Target, UPF0235 protein Nit79A3_2621 from Pseudomonadota: MSWYRYDDANNLVLTLHIQTGAKNTEAAGLHGDALRIKLAAAPVEGKANAALLKFLAKHFDVPLSQVILRQGDKSRHKVIIIQQSGCGPDVLYSELQS

Starting antibody Fv: VH: QVQLQESGPGLVKPSETLSLTCTVSGFYIDGKFWHWVRQAPGKGLEWLGVIRFNGGTSYNTPFTSRLTISVDTSKNQFSLKLSSVTAADTAVYYCARSYKNAFDHWGQGTLVTVSS VL: EIVLTQSPDFQSVTPKEKVTITCRASQSVSSHLHWYQQKPDQSPKLLIKHASTLESGIPSRFSGSGSGTDFTLTINSLEAEDAATYYCQQHSNQIWTFGQGTKLEIK

A model of the two together, with the target as the first chain:
């Protein structure tokens, strides 16, 4: 299974594995069916989620309101919806190719 | 290095279907946005449509009834079919890749002439 | 639908001059505005992305600015090789559109 898919409304659905406490926020390879994100945020539940959503909104060039945490509010395994972006999942994994 | 190359007939008769293929080399087609853009002689650039890795498409409004874009991941190719062509469809056709909404790689373009 | 209107359509320019090309969007595109150079008989080439970020390999004499509806491409010291047609481009709601183009020729 891929760490991303498009739903019936052409929204991008991401499956992520979050690792907090990093120096810099970045994609860090695959973790099973998920893309691992090292997140520069304290391991505090609300702050980590807010940092993740802000990071994704920036990379997908959408308002924060178009980045939806669908599943995993209190879990490292998260499902995120990116609405109406003209950016593909490659904005995250270009780091994986280098 | 990523390279895109258009191929297909340079001459198409009116009312027939224009068919082009873009071959992608140096990179896998997976995860990218793949576009067709055209330019009539002496005119500006016109976006036609896009296909995503998993086959989802978006087409420019004037072309929704005539345009089909498809992908063949096994050949690392994506294709354009434009039905019911007229002389107004004479143009140089480019395939292109987008990253973060910008077109960062372009094919060299291929002229397609619609003429009897 | 978003319309991009460039100004001017055509400009005759002298080497070493500062050249400014504008692009106006019919509604806000935030910073999702990009600039391309197209020389005769060549494919377009990305110059500036996201309003102001210079693409790798592009000379520093090129710069971009603006947000919302009003955007500018600047060539600070024009070189003869910069004679080309320049296009702005945006993405909104899964539709990509181009401006009509601005042609620069050397006097």
């Amino acid at each position: 299974m891929s760490w991303y898919r498009y739903d019936d409304a052409n929204n991008l659905v991401l499956t992520l594995h979050i690792q907090t406490g990093a120096k810099n926020t970045e994609a860090a390879g695959l973790h099973g069916d998920a893309l691992r994100i090292k997140l520069a945020a304290a391991p505090v539940e609300g702050k980590a989620n807010a940092a993740l959503l802000k990071f994704l909104a920036k990379h997908f060039d959408v308002p924060l309101s178009q980045v939806i945490l669908r599943q995993g509010d209190k879990s490292r395994h998260k499902v995120i919806i990116i609405q109406q972006s003209g950016c593909g999942p490659d904005v995250l994994y270009s780091e994986l190719q280098s | 290095q990523v390279q895109l190359q258009e191929s297909g007939p340079g001459l198409v008769k009116p009312s027939e279907t224009l068919s082009l293929t873009c071959t992608v080399s140096g990179f896998y087609i997976d995860g990218k946005f793949w576009h067709w853009v055209r330019q009539a002689p002496g005119k500006g650039l016109e976006w036609l449509g896009v296909i995503r890795f998993n086959g989802g498409t978006s087409y420019n409004t004037p072309f929704t009834s005539r345009l089909t874009i498809s992908v063949d991941t096994s050949k690392n190719q994506f294709s354009l079919k434009l039905s019911s062509v007229t002389a107004a469809d004479t143009a140089v056709y480019y395939c292109a890749r987008s990253y973060k909404n910008a077109f960062d790689h372009w094919g060299q373009g291929t002229l397609v002439t619609v003429s009897s | 639908e978003i319309v991009l209107t460039q100004s001017p359509d055509f400009q005759s320019v002298t080497p070493k001059e500062k050249v400014t090309i504008t692009c106006r969007a019919s509604q806000s595109v935030s910073s999702h505005l990009h600039w391309y150079q197209q020389k005769p008989d060549q494919s377009p080439k990305l110059l500036i992305k996201h309003a102001s970020t210079l693409e790798s390999g592009i000379p520093s004499r090129f710069s971009g600015s603006g947000s919302g509806t009003d955007f500018t491409l600047t060539i600070n010291s024009l070189e003869a090789e910069d004679a080309a047609t320049y296009y702005c481009q945006q993405h909104s709601n899964q539709i990509w559109t181009f401006g009509q183009g601005t042609k620069l020729e050397i006097k």

The site centres on the target's Gly86–Cys87–Gly88 loop, flanked by helix residues Asp90 and Val91 and strand residues Tyr4, Tyr6 and Asn10. Antibody residues are marked HC (heavy chain) or LC (light chain) and numbered sequentially along each chain; unmarked residues belong to the target. All structures and binding outcomes here are computed, not measured. The starting design is our first lead.

## Round 1: HC 31 and 33

The HC p.Gly31Arg + HC p.Phe33Trp variant greatly underperforms the current lead in predicted binding. HC Gly31 sits near Tyr4 and Pro89, while HC Phe33 rests on the central loop. The variant has no reliable bound structure, so crowding by the larger side chains is only an inference.

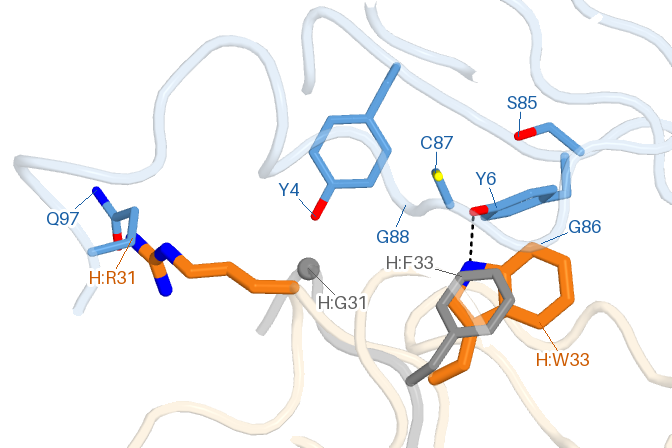
HC p.Gly31Arg + HC p.Phe33Trp by Tyr4 and Gly86–Gly88, with old side chains gray, new ones orange and target residues blue. Only one of the repeated predictions is pictured each time, with dashes for its possible hydrogen bonds; only those that persist from model to model count as bonds in the text.

## Round 2: LC 94

With LC p.Gln94His, predicted binding deteriorates. The glutamine only grazes Gln84 and Ser85, and the histidine cannot be placed confidently, so contacts do not explain the loss.

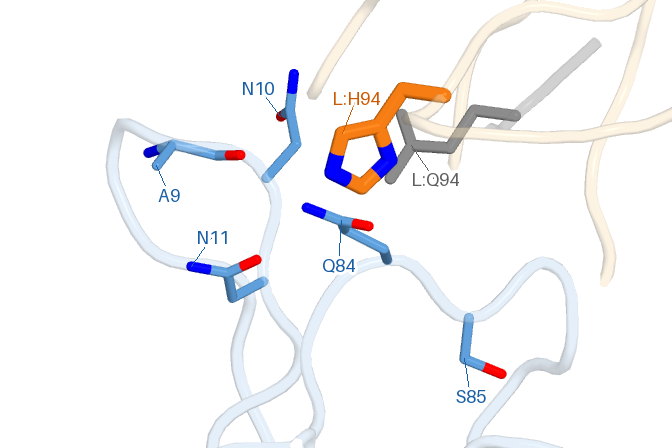
LC p.Gln94His near Asn10, Gln84 and Ser85.

## Round 3: HC 98 and LC 91

HC p.Ser98Met + LC p.His91Thr leaves a much weaker predicted binder. HC Ser98 has no consistent target contact, whereas LC His91 lies against Gly86. Glycine exposes backbone that a ring can cover, and threonine may cover it poorly, although the variant's geometry is uncertain.

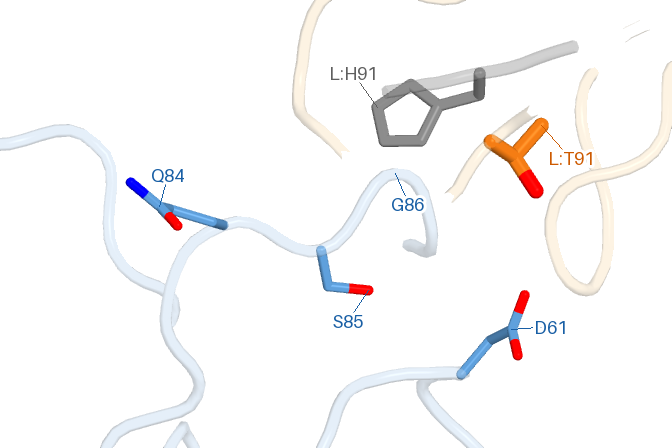
LC p.His91Thr near Asp61 and Gly86.

## Round 4: HC 99 and LC 93

In modelled binding, HC p.Tyr99Arg + LC p.Asn93Tyr falls far below the current lead. HC Tyr99 leans on Asp90 and Val91, and LC Asn93 brushes Gln84. Arginine could in principle pair with Asp90, but no dependable complex emerges.

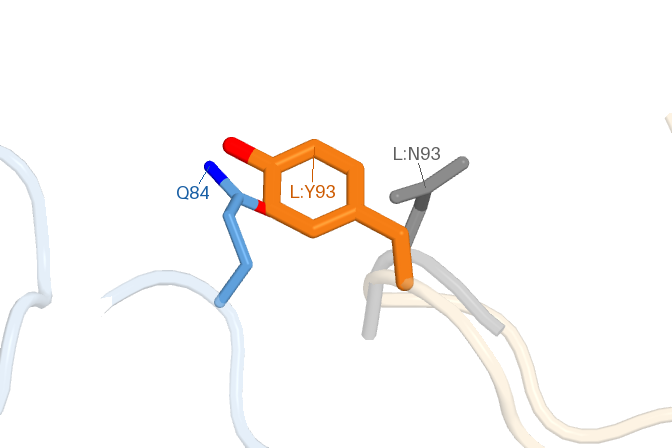
LC p.Asn93Tyr beside Gln84, overlaid on the current lead's pose.

## Round 5: HC 27 and 52

Predicted binding deteriorates sharply with HC p.Phe27Val + HC p.Arg52Ala. HC Phe27 scarcely reaches Gln97, while HC Arg52 lies against Tyr6. The new arrangement is unresolved, but alanine is probably too short to cover that ring.

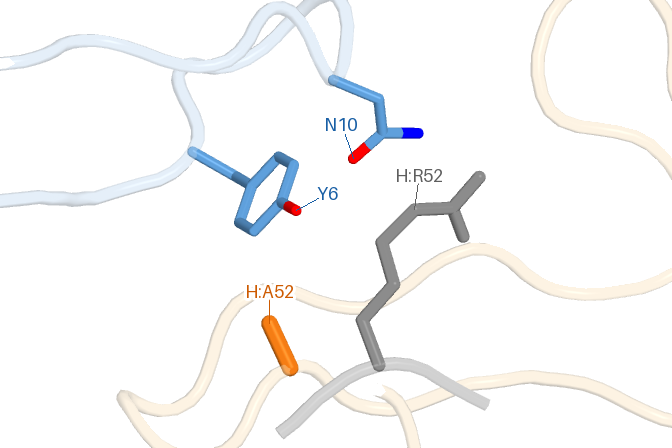
HC p.Arg52Ala near Tyr6 and Asn10.

## Round 6: HC 32 and 33

HC p.Lys32His + HC p.Phe33Ser is expected to leave a far weaker binder. HC Lys32 forms a salt bridge with Asp90, and HC Phe33 covers the central loop. Mostly neutral histidine and small serine plausibly give up both interactions, though no trustworthy structure confirms this.

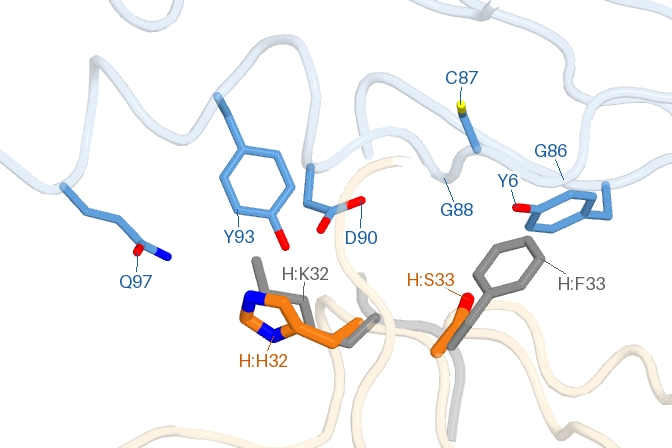
HC p.Lys32His + HC p.Phe33Ser near Gly86–Gly88 and Asp90, overlaid on the current lead's pose.

## Round 7: HC 32 and 101

The HC p.Lys32Asn + HC p.Asn101Gly variant underperforms the current lead in computed binding. It removes the charge facing Asp90 and a side chain resting on Gly86. Either could matter, and its placement is uncertain. The starting design remains the lead.

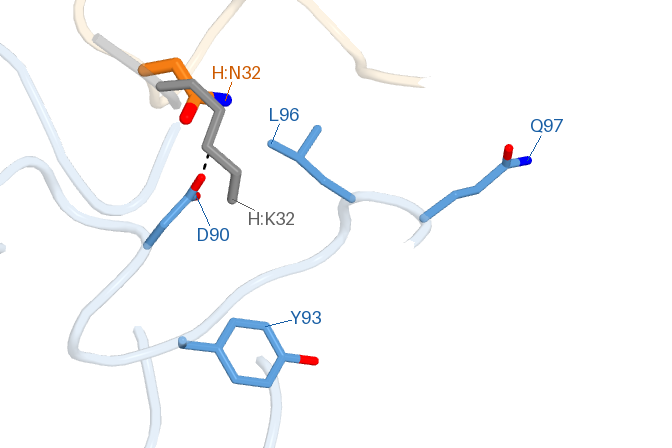
HC p.Lys32Asn near Asp90 and Gln97.

## Round 8: HC 33 and 57

With HC p.Phe33Leu + HC p.Thr57Val, predicted binding improves greatly, and both mutations carry forward. Leucine touches the central loop more lightly than phenylalanine. Where HC Thr57 only grazes Asn10, the backbones of HC Val57 and HC Gly56 now hydrogen-bond to it, while HC Asn54 stops packing against Tyr6. The antibody may be settling differently, but neither mutation can take sole credit.

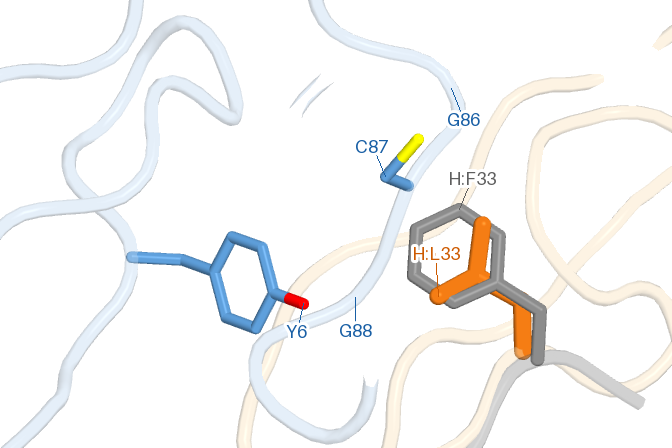
HC p.Phe33Leu near Tyr6 and Gly86–Gly88.

## Round 9: HC 57 and 101

HC p.Val57Ser + HC p.Asn101Thr gives a stronger predicted binder, which becomes the current lead. HC Ser57 keeps the bond to Asn10, which uses its backbone. HC Thr101 stays against Gly86 but lacks the hydrogen bond to Asp61 that asparagine makes in the preceding lead. These contacts leave the gain unexplained.

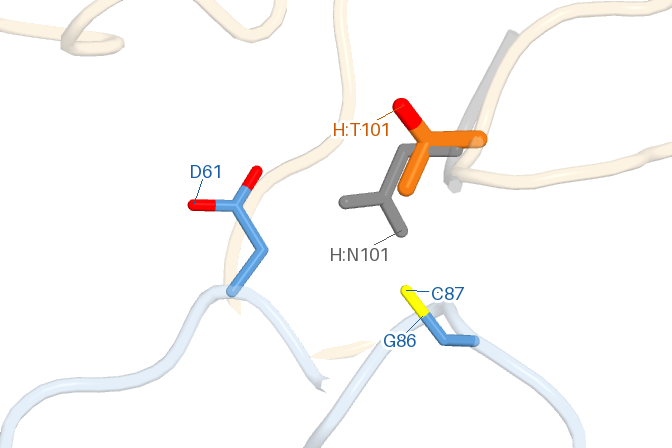
HC p.Asn101Thr near Asp61 and Gly86.

## Round 10: HC 31 and LC 94

The HC p.Gly31Leu + LC p.Gln94Asn variant trails the current lead badly in predicted binding. Leucine packs against Tyr4 and Pro89, but glycine's backbone hydrogen bond to Tyr4 disappears. Asparagine, one carbon shorter than glutamine, loses both the packing on Gln84 and a hydrogen bond to the Ser85 backbone. Added nonpolar contact apparently cannot offset these losses.

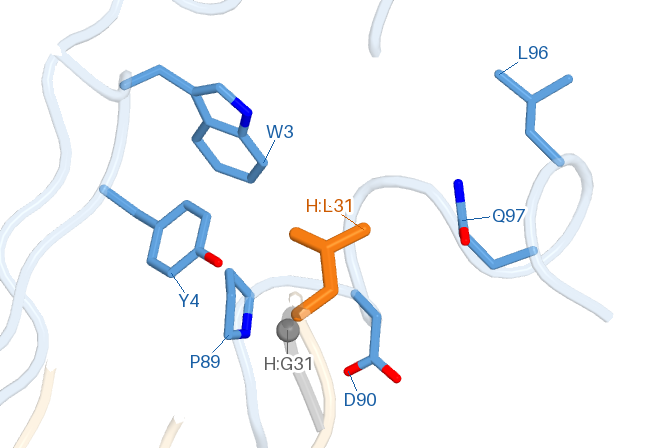
HC p.Gly31Leu near Tyr4 and Pro89.

## Round 11: HC 33 and 99

Modelled binding deteriorates with HC p.Leu33Ile + HC p.Tyr99Trp. Isoleucine sits more firmly on Cys87 and Gly88, while tryptophan keeps Val91 but releases Asp90, which pairs with HC Arg97. Elsewhere, HC Ser57 loses its bond to Asn10 and LC Gln94 its packing on Gln84. Local gains may come at a distant cost.

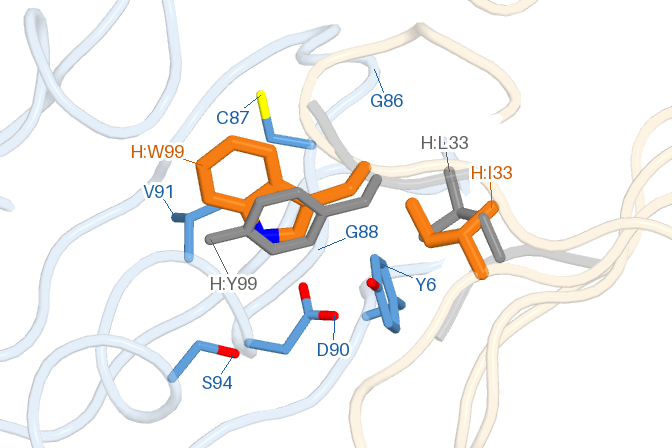
HC p.Leu33Ile + HC p.Tyr99Trp near Cys87, Gly88, Asp90 and Val91.

## Round 12: HC 27 and 53

HC p.Phe27Leu + HC p.Phe53Leu leaves a weaker predicted binder. Before and after, HC 27 has no stable contact and HC 53 merely skims Tyr4 and Tyr6. New backbone hydrogen bonds join HC Gly31 to Asp90 and HC Asn54 to Tyr6, while HC Arg52 slips off Asn10. No clear cause stands out.

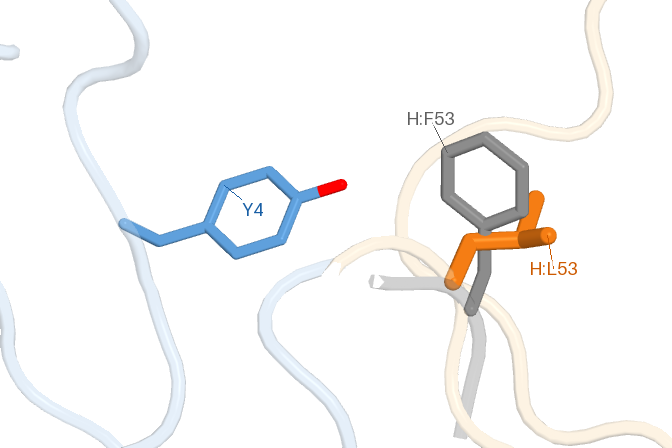
HC p.Phe53Leu beside Tyr4.

## Round 13: HC 53

The HC p.Phe53Asp variant outperforms the current lead in predicted binding and replaces it. Where phenylalanine only skims Tyr4, aspartate packs against it and forms a hydrogen bond. Tyrosine's hydroxyl can donate to a carboxylate, an option neither phenylalanine nor leucine offers, which may explain the gain.

Nearby, HC Tyr28 and HC Lys32 gain hydrogen bonds to the Ser98 backbone, and HC Gly31 to that of Asp90. Bonds from HC Asp30 to Tyr4 and HC Gly56 to Asn10 are lost.

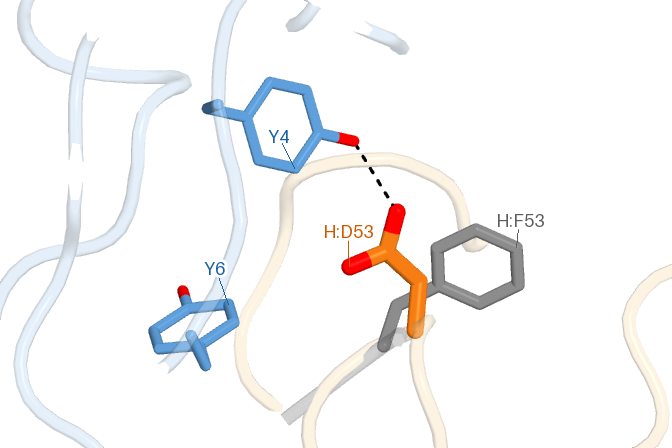
HC p.Phe53Asp near Tyr4 and Tyr6.

## Round 14: HC 52 and 53

With HC p.Arg52Met + HC p.Asp53Leu, computed binding deteriorates steeply. Methionine keeps arginine's contact with Tyr6 but misses Asn10, and leucine forfeits the hydrogen bond to Tyr4. CDR-H1 also loses contacts with Leu96 and Ser98. This patch seems to need polar partners despite its aromatic rings.

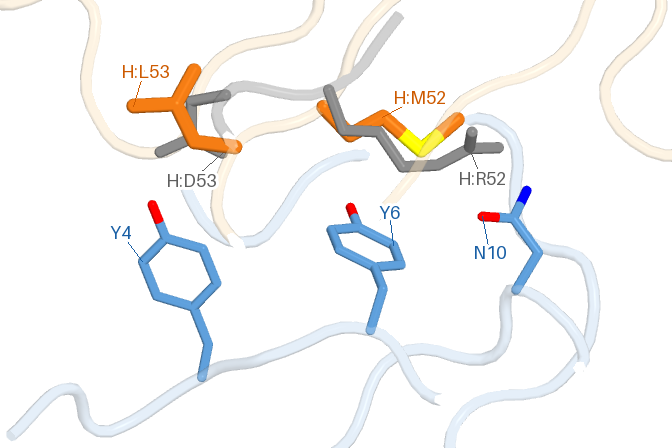
HC p.Arg52Met + HC p.Asp53Leu near Tyr4, Tyr6 and Asn10.

## Round 15: HC 52 and LC 94

HC p.Arg52Thr + LC p.Gln94Thr yields a far weaker predicted binder. In the current lead both original residues touch Asn10, with the glutamine hydrogen-bonding to its backbone. Threonines probably lack the reach, though the variant cannot be positioned reliably.

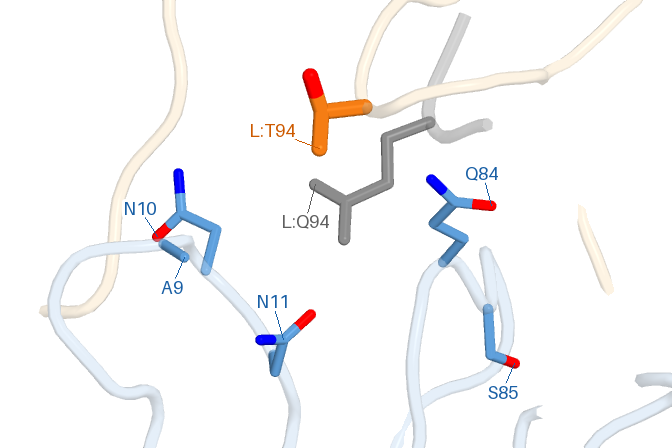
LC p.Gln94Thr near Asn10 and Gln84.

## What the target wants

The best design comes from round 13 and is predicted to bind far better than the start. It carries HC p.Phe33Leu + HC p.Phe53Asp + HC p.Thr57Ser + HC p.Asn101Thr.

Its sequence: VH: QVQLQESGPGLVKPSETLSLTCTVSGFYIDGKLWHWVRQAPGKGLEWLGVIRDNGGSSYNTPFTSRLTISVDTSKNQFSLKLSSVTAADTAVYYCARSYKTAFDHWGQGTLVTVSS VL: EIVLTQSPDFQSVTPKEKVTITCRASQSVSSHLHWYQQKPDQSPKLLIKHASTLESGIPSRFSGSGSGTDFTLTINSLEAEDAATYYCQQHSNQIWTFGQGTKLEIK

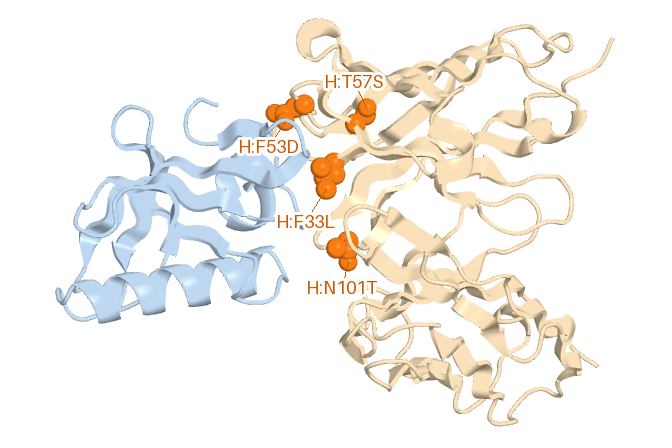
The final complex, with the target pale blue, the binder pale orange and side chains that differ from the start as orange spheres.

On the central loop, the predictions favor modestly sized HC Leu33 and HC Thr101, alongside HC Lys100 and the rings of LC His91 and LC Trp96. Along the strands, they favor polar side chains: HC Asp53 for Tyr4, long HC Arg52 for Tyr6 and Asn10, and LC Gln94 for Asn10, which also meets the HC Ser57 backbone. From Asp90 to the target's tail, they favor keeping aromatic HC Tyr99, the HC Arg97 salt bridge and the hydrogen bonds of HC Lys32.

They disfavor enlarging HC Gly31, replacing HC Lys32, HC Arg52, HC Tyr99 or LC Gln94, and making HC 53 hydrophobic. Only HC 53 and LC 94 are tested singly, so the other preferences are more tentative.